# Substitutions in a minibinder against a Paenibacillus acireductone dioxygenase

The target is a cupin superfamily acireductone dioxygenase from an unclassified Paenibacillus, possibly just one domain of it.

Target sequence: MSEEHQHQYDELRAAMYRLFKDAGYENIDLLRCIDALEREQEYQQKLQLLTQENLRLKEQVKRWRTASVLKEGSMSSRLRDALRE

Starting minibinder: DEEEKLSISVETRKKLAEVFFDAVVKLKRAIKKGKASKKTRRNALRIIEESLKLLRKGNPEKALEFVKKHATNKILKAFADALEAYIKILKSR

Predicted complex (target, then binder):
Amino acid sequence: MSEEHQHQYDELRAAMYRLFKDAGYENIDLLRCIDALEREQEYQQKLQLLTQENLRLKEQVKRWRTASVLKEGSMSSRLRDALRE
Amino acid sequence: DEEEKLSISVETRKKLAEVFFDAVVKLKRAIKKGKASKKTRRNALRIIEESLKLLRKGNPEKALEFVKKHATNKILKAFADALEAYIKILKSR
């Protein structure tokens, strides 16, 4: 999670706390909802990073599979040529 | 391409708005039950409601400017601070 987002959520929590206190309003559940939002954003950022890595790995596997197919084809062709002679 | 498909900040923005507007509903209730004069309570509710109209129209900067201009009491000053913090998160995505 970026430090800028953590700082901004800290600012929101502090401002809401002061607002609640000044208005005579007590609702700890709202502060807990803000905590949950911050946690969800952290999870979403992590999911994005893992998804990107998964895509890179899938492309790497495709490349290995393609290289393997081309290598087998080349060996078969070389064998065919050698038998001609 | 990945960033557009995984527009995670859009979903977070919607949820943040839900939390913020729920807090404002509860704030309005607290102001109605508060000990401030009837005139002070009515004015605070009016300023908060007008700022919400500006937010719904997609004008967060105008909403903040409006509240700051009319923040004549402690509650409205605190609301301006809370609104400002909310807008900062919206901009950061």
């Amino acid at each position: 999670m970026s430090e800028e987002h953590q700082h901004q959520y800290d600012e929101l929590r502090a401002a809401m706390y002061r607002l609640f206190k000044d208005a005579g309003y007590e609702n700890i559940d709202l502060l807990r909802c803000i905590d949950a939002l911050e946690r969800e954003q952290e999870y979403q950022q992590k999911l994005q990073l893992l998804t990107q890595e998964n895509l890179r790995l899938k492309e790497q596997v495709k490349r290995w599979r393609t290289a393997s197919v081309l290598k087998e084809g080349s060996m078969s062709s070389r064998l065919r040529d050698a038998l001609r002679e | 391409d990945e960033e557009e498909k995984l527009s995670i900040s859009v979903e977070t923005r919607k949820k943040l708005a839900e939390v913020f507007f729920d807090a404002v509903v509860k704030l309005k209730r607290a102001i109605k039950k508060g000990k401030a004069s009837k005139k002070t309570r009515r004015n605070a509710l009016r300023i908060i409601e007008e700022s919400l109209k500006l937010l719904r129209k997609g004008n967060p900067e105008k909403a903040l400017e409006f509240v700051k201009k009319h923040a004549t009491n402690k509650i409205l000053k605190a609301f301006a601070d809370a609104l400002e913090a909310y807008i900062k998160i919206l901009k950061s995505r």

Every structure and binding effect here is a computed prediction, not a measurement.

## What do K5S, K15R and A78S do to the binder?

Predicted binding is greatly improved. The starting design has no reliable placement, but this mutant settles onto the target. In the binder's first helix, R15 lies against target L37 and forms a salt bridge with E40. In its fourth, S78 touches target L19 and hydrogen-bonds to D22. S5 makes no lasting contact. Either polar pairing could help, and all three substitutions enter the baseline.

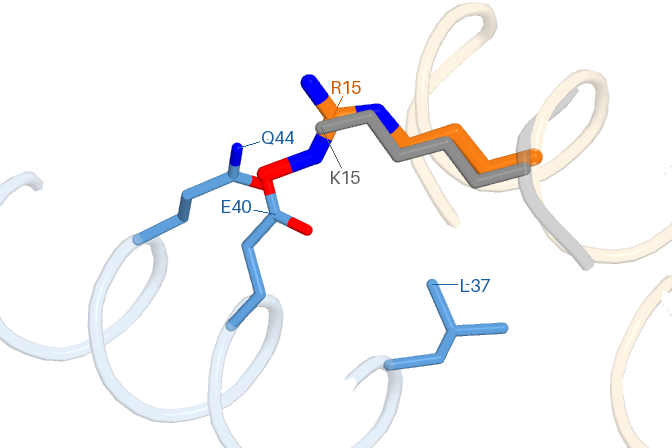
K15R beside target L37, E40 and Q44, with the old side chain gray, the new one orange and target residues blue. Each close-up shows one of several predicted models, with close polar atoms joined by dashes; the text goes by what most predictions agree on, which may be fewer bonds.

## How do K26R, S78A and K88E fare?

Predicted affinity is much lower, with no dependable pose. Alanine lacks the hydroxyl that S78 offers target D22, and K88E replaces a salt bridge to target E11 with like charges. Both are plausible causes, whereas binder K26 only grazed the target.

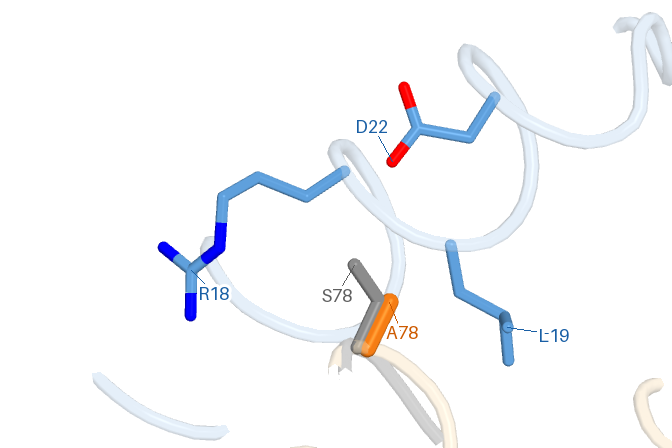
S78A with target R18, L19 and D22.

## What happens with V19T and L27Q?

The mutant underperforms badly in silico and has no clear placement. Binder V19 rested on target C33, and L27 on target L19 and F20. Polar replacements probably suit these greasy surfaces poorly.

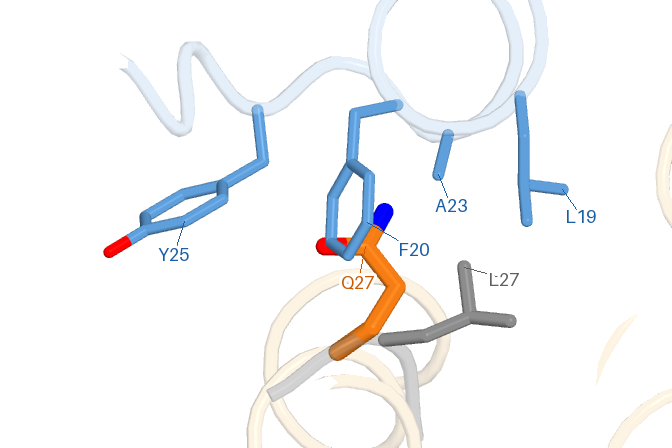
L27Q laid onto the earlier pose, with target L19, F20, A23 and Y25.

## Where do V25R and I89A lead?

They lead to far weaker predicted binding and an uncertain pose. Binder V25 had no regular target partner, while I89 nestled against target Q8, Y9 and L12. Alanine would likely leave that space underfilled.

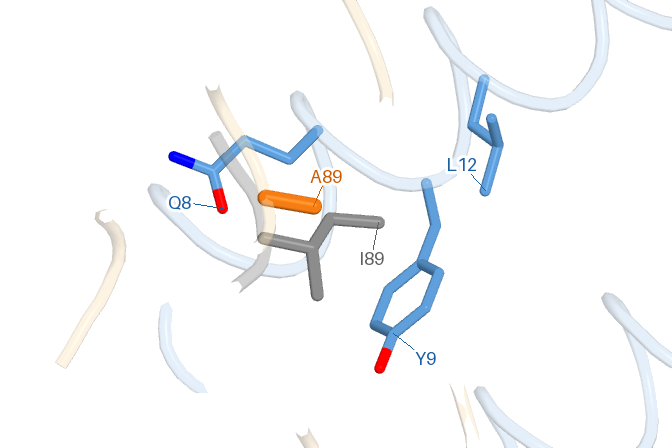
I89A with target Q8, Y9 and L12.

## What about A85L with I89S?

Predicted binding is again sharply reduced, without a settled pose. Serine gives up the hydrophobic bulk of binder I89, and leucine may alter the fit of A85 against target E11 and L12. Their effects cannot be separated.

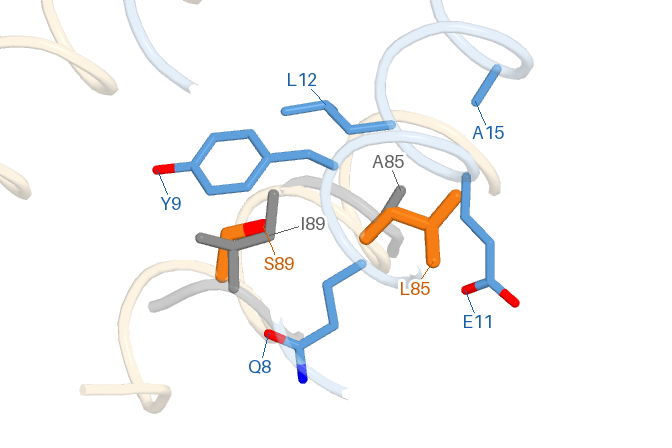
A85L and I89S with target Q8, Y9, E11, L12 and A15.

## What comes of T12L, K26D and A36E?

This mutant outperforms the baseline in silico, in a shifted pose. Binder position 12 moves from target Q41 to L37 and E40, giving leucine a hydrophobic neighbor. D26 meets target Y25 and hydrogen-bonds to N27, which lysine only brushed. E36, in a binder loop, makes no persistent contact.

The gain comes despite R15 losing its salt bridge to target E40, so that pairing appears dispensable. All three substitutions are kept.

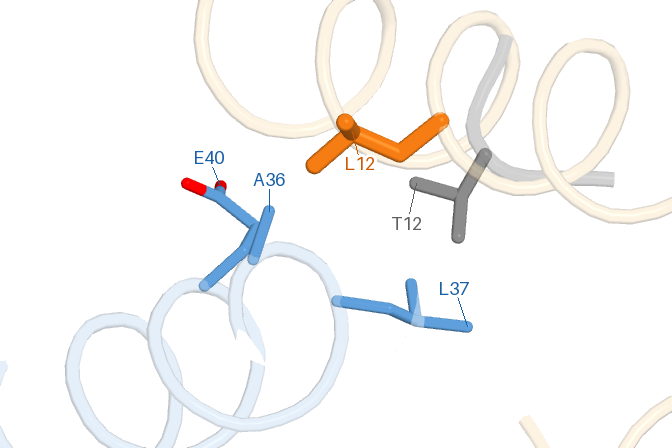
T12L with target A36, L37 and E40, the old binder laid onto the new pose.

## How does the binder respond to S5N, I75H and A85D?

It is predicted to bind far more weakly and cannot be placed reliably. Binder S5 had come to hydrogen-bond with target Q44, and I75 leaned on target D22 and A23. Both are disturbed, and D85 would put a negative charge beside target E11 and hydrophobic L12, a likely mismatch.

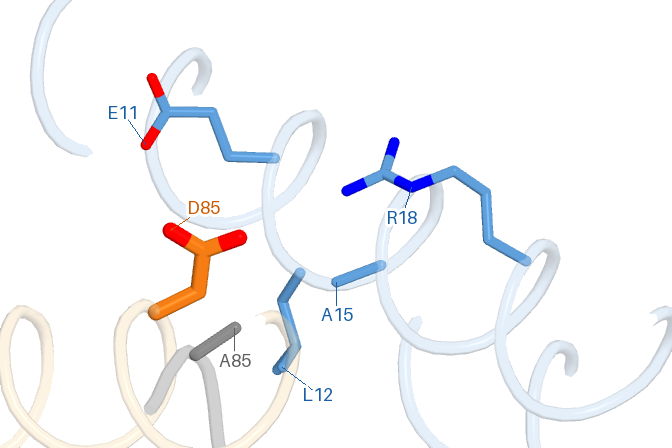
A85D with target E11, L12, A15 and R18.

## What is the effect of E2L, A23L and D26E?

Predicted affinity falls steeply, and the pose moves. Binder A23 touched target N27 and L30, with a backbone hydrogen bond to Y25. Leucine instead meets target M16, F20 and L30, while the longer E26 trades Y25 and N27 for F20. Losing hold of the target's Y25 and N27 loop may be the cost. Binder position 2 stays disengaged.

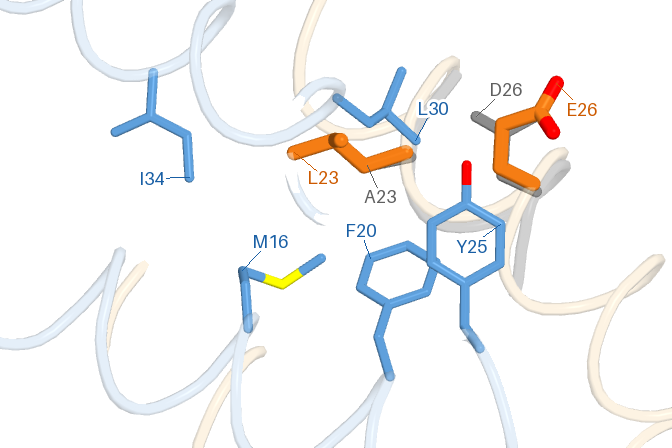
A23L and D26E with target M16, F20, Y25, L30 and I34, the old binder laid onto the new pose.

## What do L6S and A80R change?

The mutant is predicted to bind more tightly and becomes the baseline. Neither position engages the target steadily, before or after. Binder V19 even loses target C33, and S92 its hydrogen bond to target Q8, so the contacts do not explain the gain.

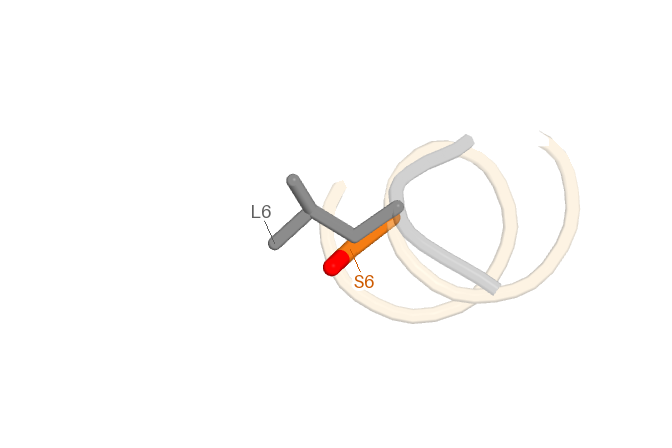
L6S, with no target residue close enough to draw.

## How do L12M, D22P and A85V compare?

They underperform by a wide margin in silico. In a shifted pose, binder M12 exchanges target A36 for Q41, while V85 keeps alanine's partners. Binder D22 hardly touched the target, but proline there could distort the first helix. R15 regains its salt bridge to target E40, which is evidently not enough.

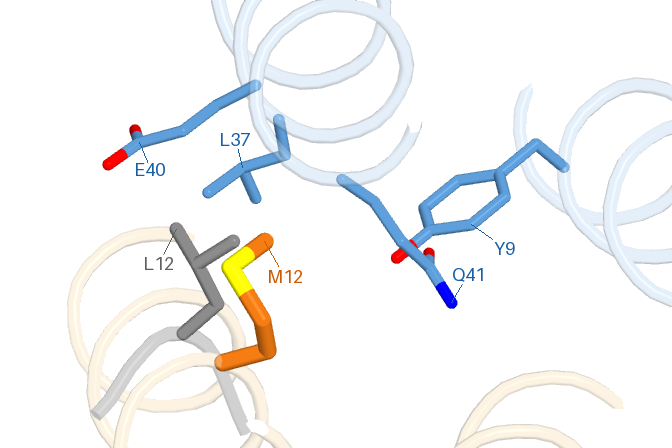
L12M with target Y9, L37, E40 and Q41, the old binder laid onto the new pose.

## What follows from A82K, A85M and K88E?

Predicted binding is heavily reduced, and no trustworthy pose remains. Binder A82 sat against target A15, a nonpolar spot that probably suits lysine poorly. M85 adds bulk by target L12, and E88 would be expected to repel target E11.

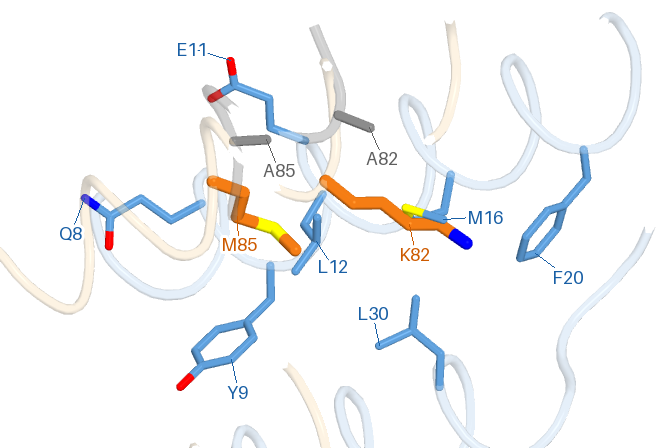
A82K and A85M laid onto the earlier pose, with target Q8, Y9, E11, L12, M16, F20 and L30.

## How do L16Q, F20L and D26T play out?

The mutant has much lower predicted affinity and sits differently. Binder position 16 moves from target C33 to L37, position 20 lets go of target L30, and T26 lacks aspartate's hydrogen bond to target N27. The first helix seems to lose both hydrophobic and polar anchors.

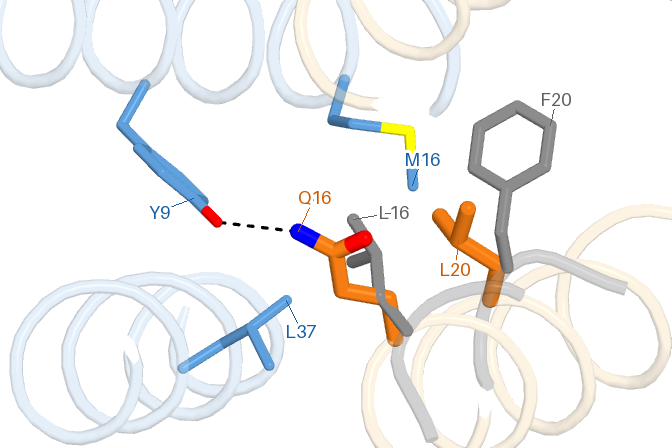
L16Q and F20L with target Y9, M16 and L37, the old binder laid onto the new pose.

## What do S5T, R13K and A23L bring?

They bring a large drop in predicted binding. Binder S5 only skimmed the target, and T5 has no stable contact. K13 loses arginine's contact with target L37. L23 again reaches target M16 and F20 at the expense of Y25 and N27, suggesting that extra hydrophobic contact cannot replace the hold on that loop.

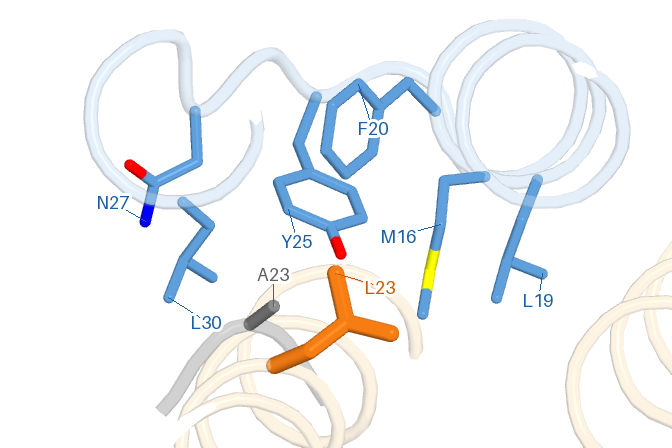
A23L with target M16, L19, F20, Y25, N27 and L30.

## What is the result of L12F, A23K and R93Q?

Far weaker binding is predicted, with no convincing pose. Phenylalanine may fit poorly where binder L12 met target A36, L37 and E40, and K23 would bring a charge near target L30. Binder R93 had a backbone hydrogen bond to target Q41, whose fate is unclear.

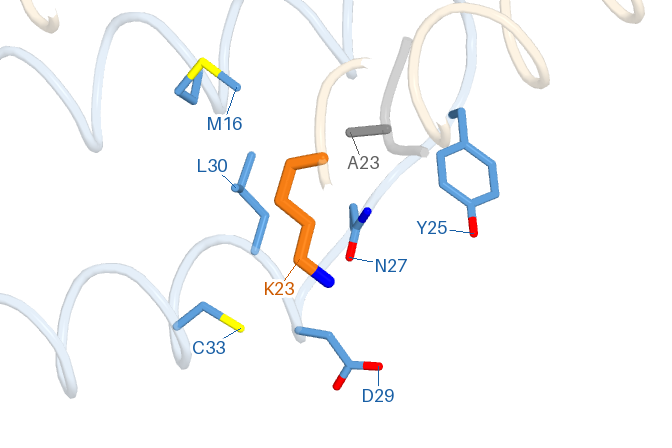
A23K with target M16, Y25, N27, D29, L30 and C33.

## Where do R13S, F20Y and A82L leave the design?

Its predicted affinity is lower, and the pose shifts. Binder S13 no longer reaches target L37, and the more polar Y20 loses target L30. L82 keeps target A15 and adds M16, but its bulk may nudge the helices out of position.

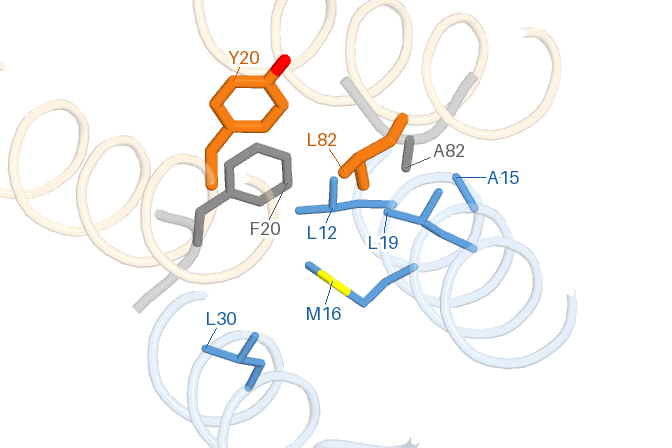
A82L and F20Y with target L12, A15, M16, L19 and L30.

## How does A82K with K88R perform?

It strongly underperforms in silico, with no reliable placement. Arginine preserves the positive charge facing target E11, so suspicion falls mainly on lysine crowding target A15.

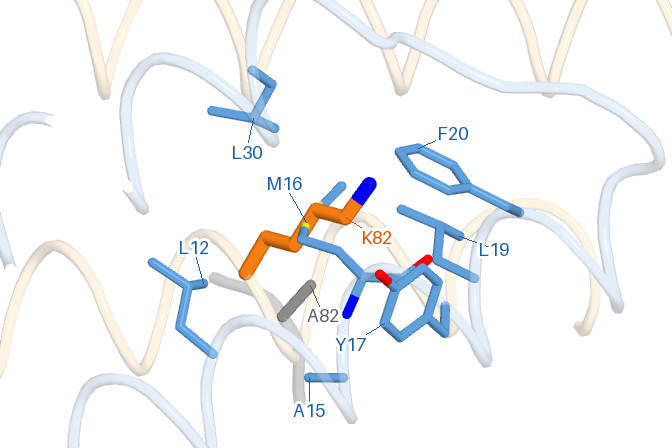
A82K laid onto the earlier pose, with target L12, A15, M16, Y17, L19, F20 and L30.

## What happens under R13T, A23Y and F79M?

Predicted binding is essentially unchanged, and the baseline stays. Binder T13 and M79 only graze target L37 and L19, respectively, where their predecessors packed. Y23 keeps target Y25, N27 and L30, adds L19 and F20, and hydrogen-bonds to the backbone of Y25. A large residue can therefore fit here, perhaps provided it still holds the loop.

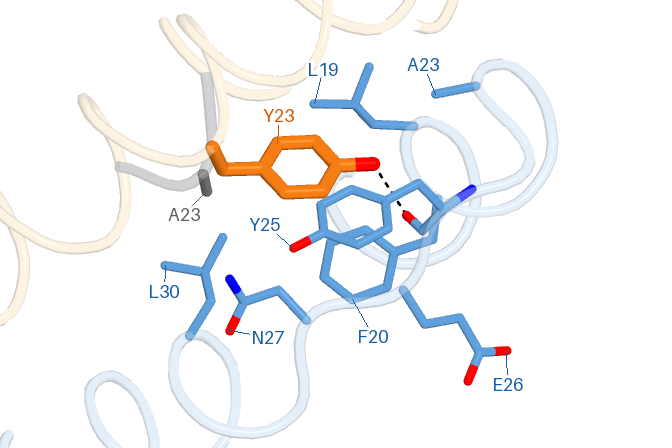
Binder A23Y with target L19, F20, A23, Y25, E26, N27 and L30.

## What do L12I, F20L and K88V amount to?

Together they are predicted to bind much more weakly. Binder I12 keeps target A36 and L37 but drops E40, and L20 leaves target L30 for M16. V88 touches target Q8 but cannot form lysine's salt bridge with E11. Any of these losses could contribute.

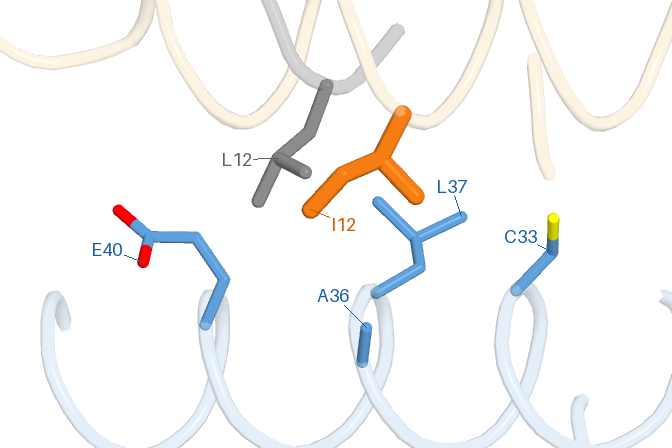
L12I with target C33, A36, L37 and E40.

## How do D26G, A85M and K88R turn out?

Predicted binding is reduced. Binder M85 still meets target E11 and L12, and R88 keeps the salt bridge. Glycine, however, loses the hydrogen bond to target N27 and most contact with Y25, making D26G the likeliest cause, though it is not tested alone.

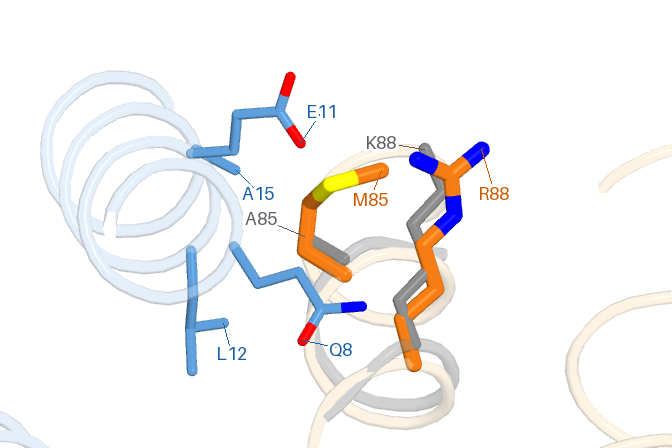
A85M and K88R with target Q8, E11, L12 and A15.

## The resulting design

The best design carries K5S, L6S, T12L, K15R, K26D, A36E, A78S and A80R. It far outperforms the start in silico, with a confidently modelled interface.

Final sequence: DEEESSSISVELRKRLAEVFFDAVVDLKRAIKKGKESKKTRRNALRIIEESLKLLRKGNPEKALEFVKKHATNKILKSFRDALEAYIKILKSR

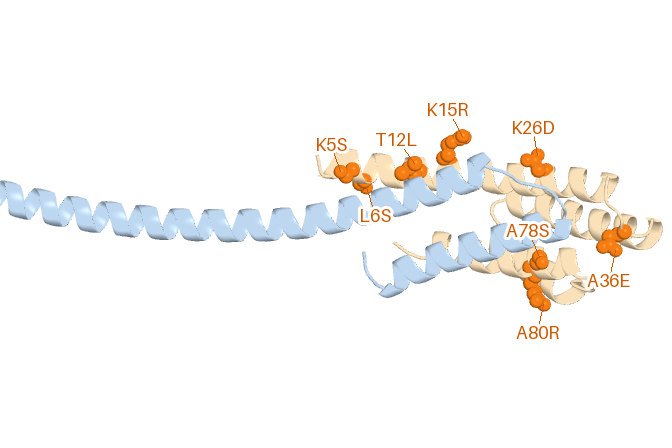
The final complex, with the target pale blue, the binder pale orange and side chains that differ from the start as orange spheres.

## What this target wants

Because substitutions come in groups, these preferences are inferences. Along the binder's first helix, the predictions favor hydrophobic L12, L16, V19 and F20 against the target stretch from D29 to E40, with L27 on target L19 and Y25. The target's Y25 and N27 loop is best met by aspartate at binder position 26, and by alanine or perhaps tyrosine at 23.

Along the fourth helix, they favor I75 by target A23, the S78 hydroxyl and K74 charge facing target D22, and small alanines at 82 and 85. A positive residue at 88 pairs with target E11, and bulky, nonpolar I89 covers target Y9 and L12.

The predictions disfavor leucine or lysine at binder position 23, lysine at 82, negative charges facing target E11, and smaller or more polar replacements for the hydrophobic anchors.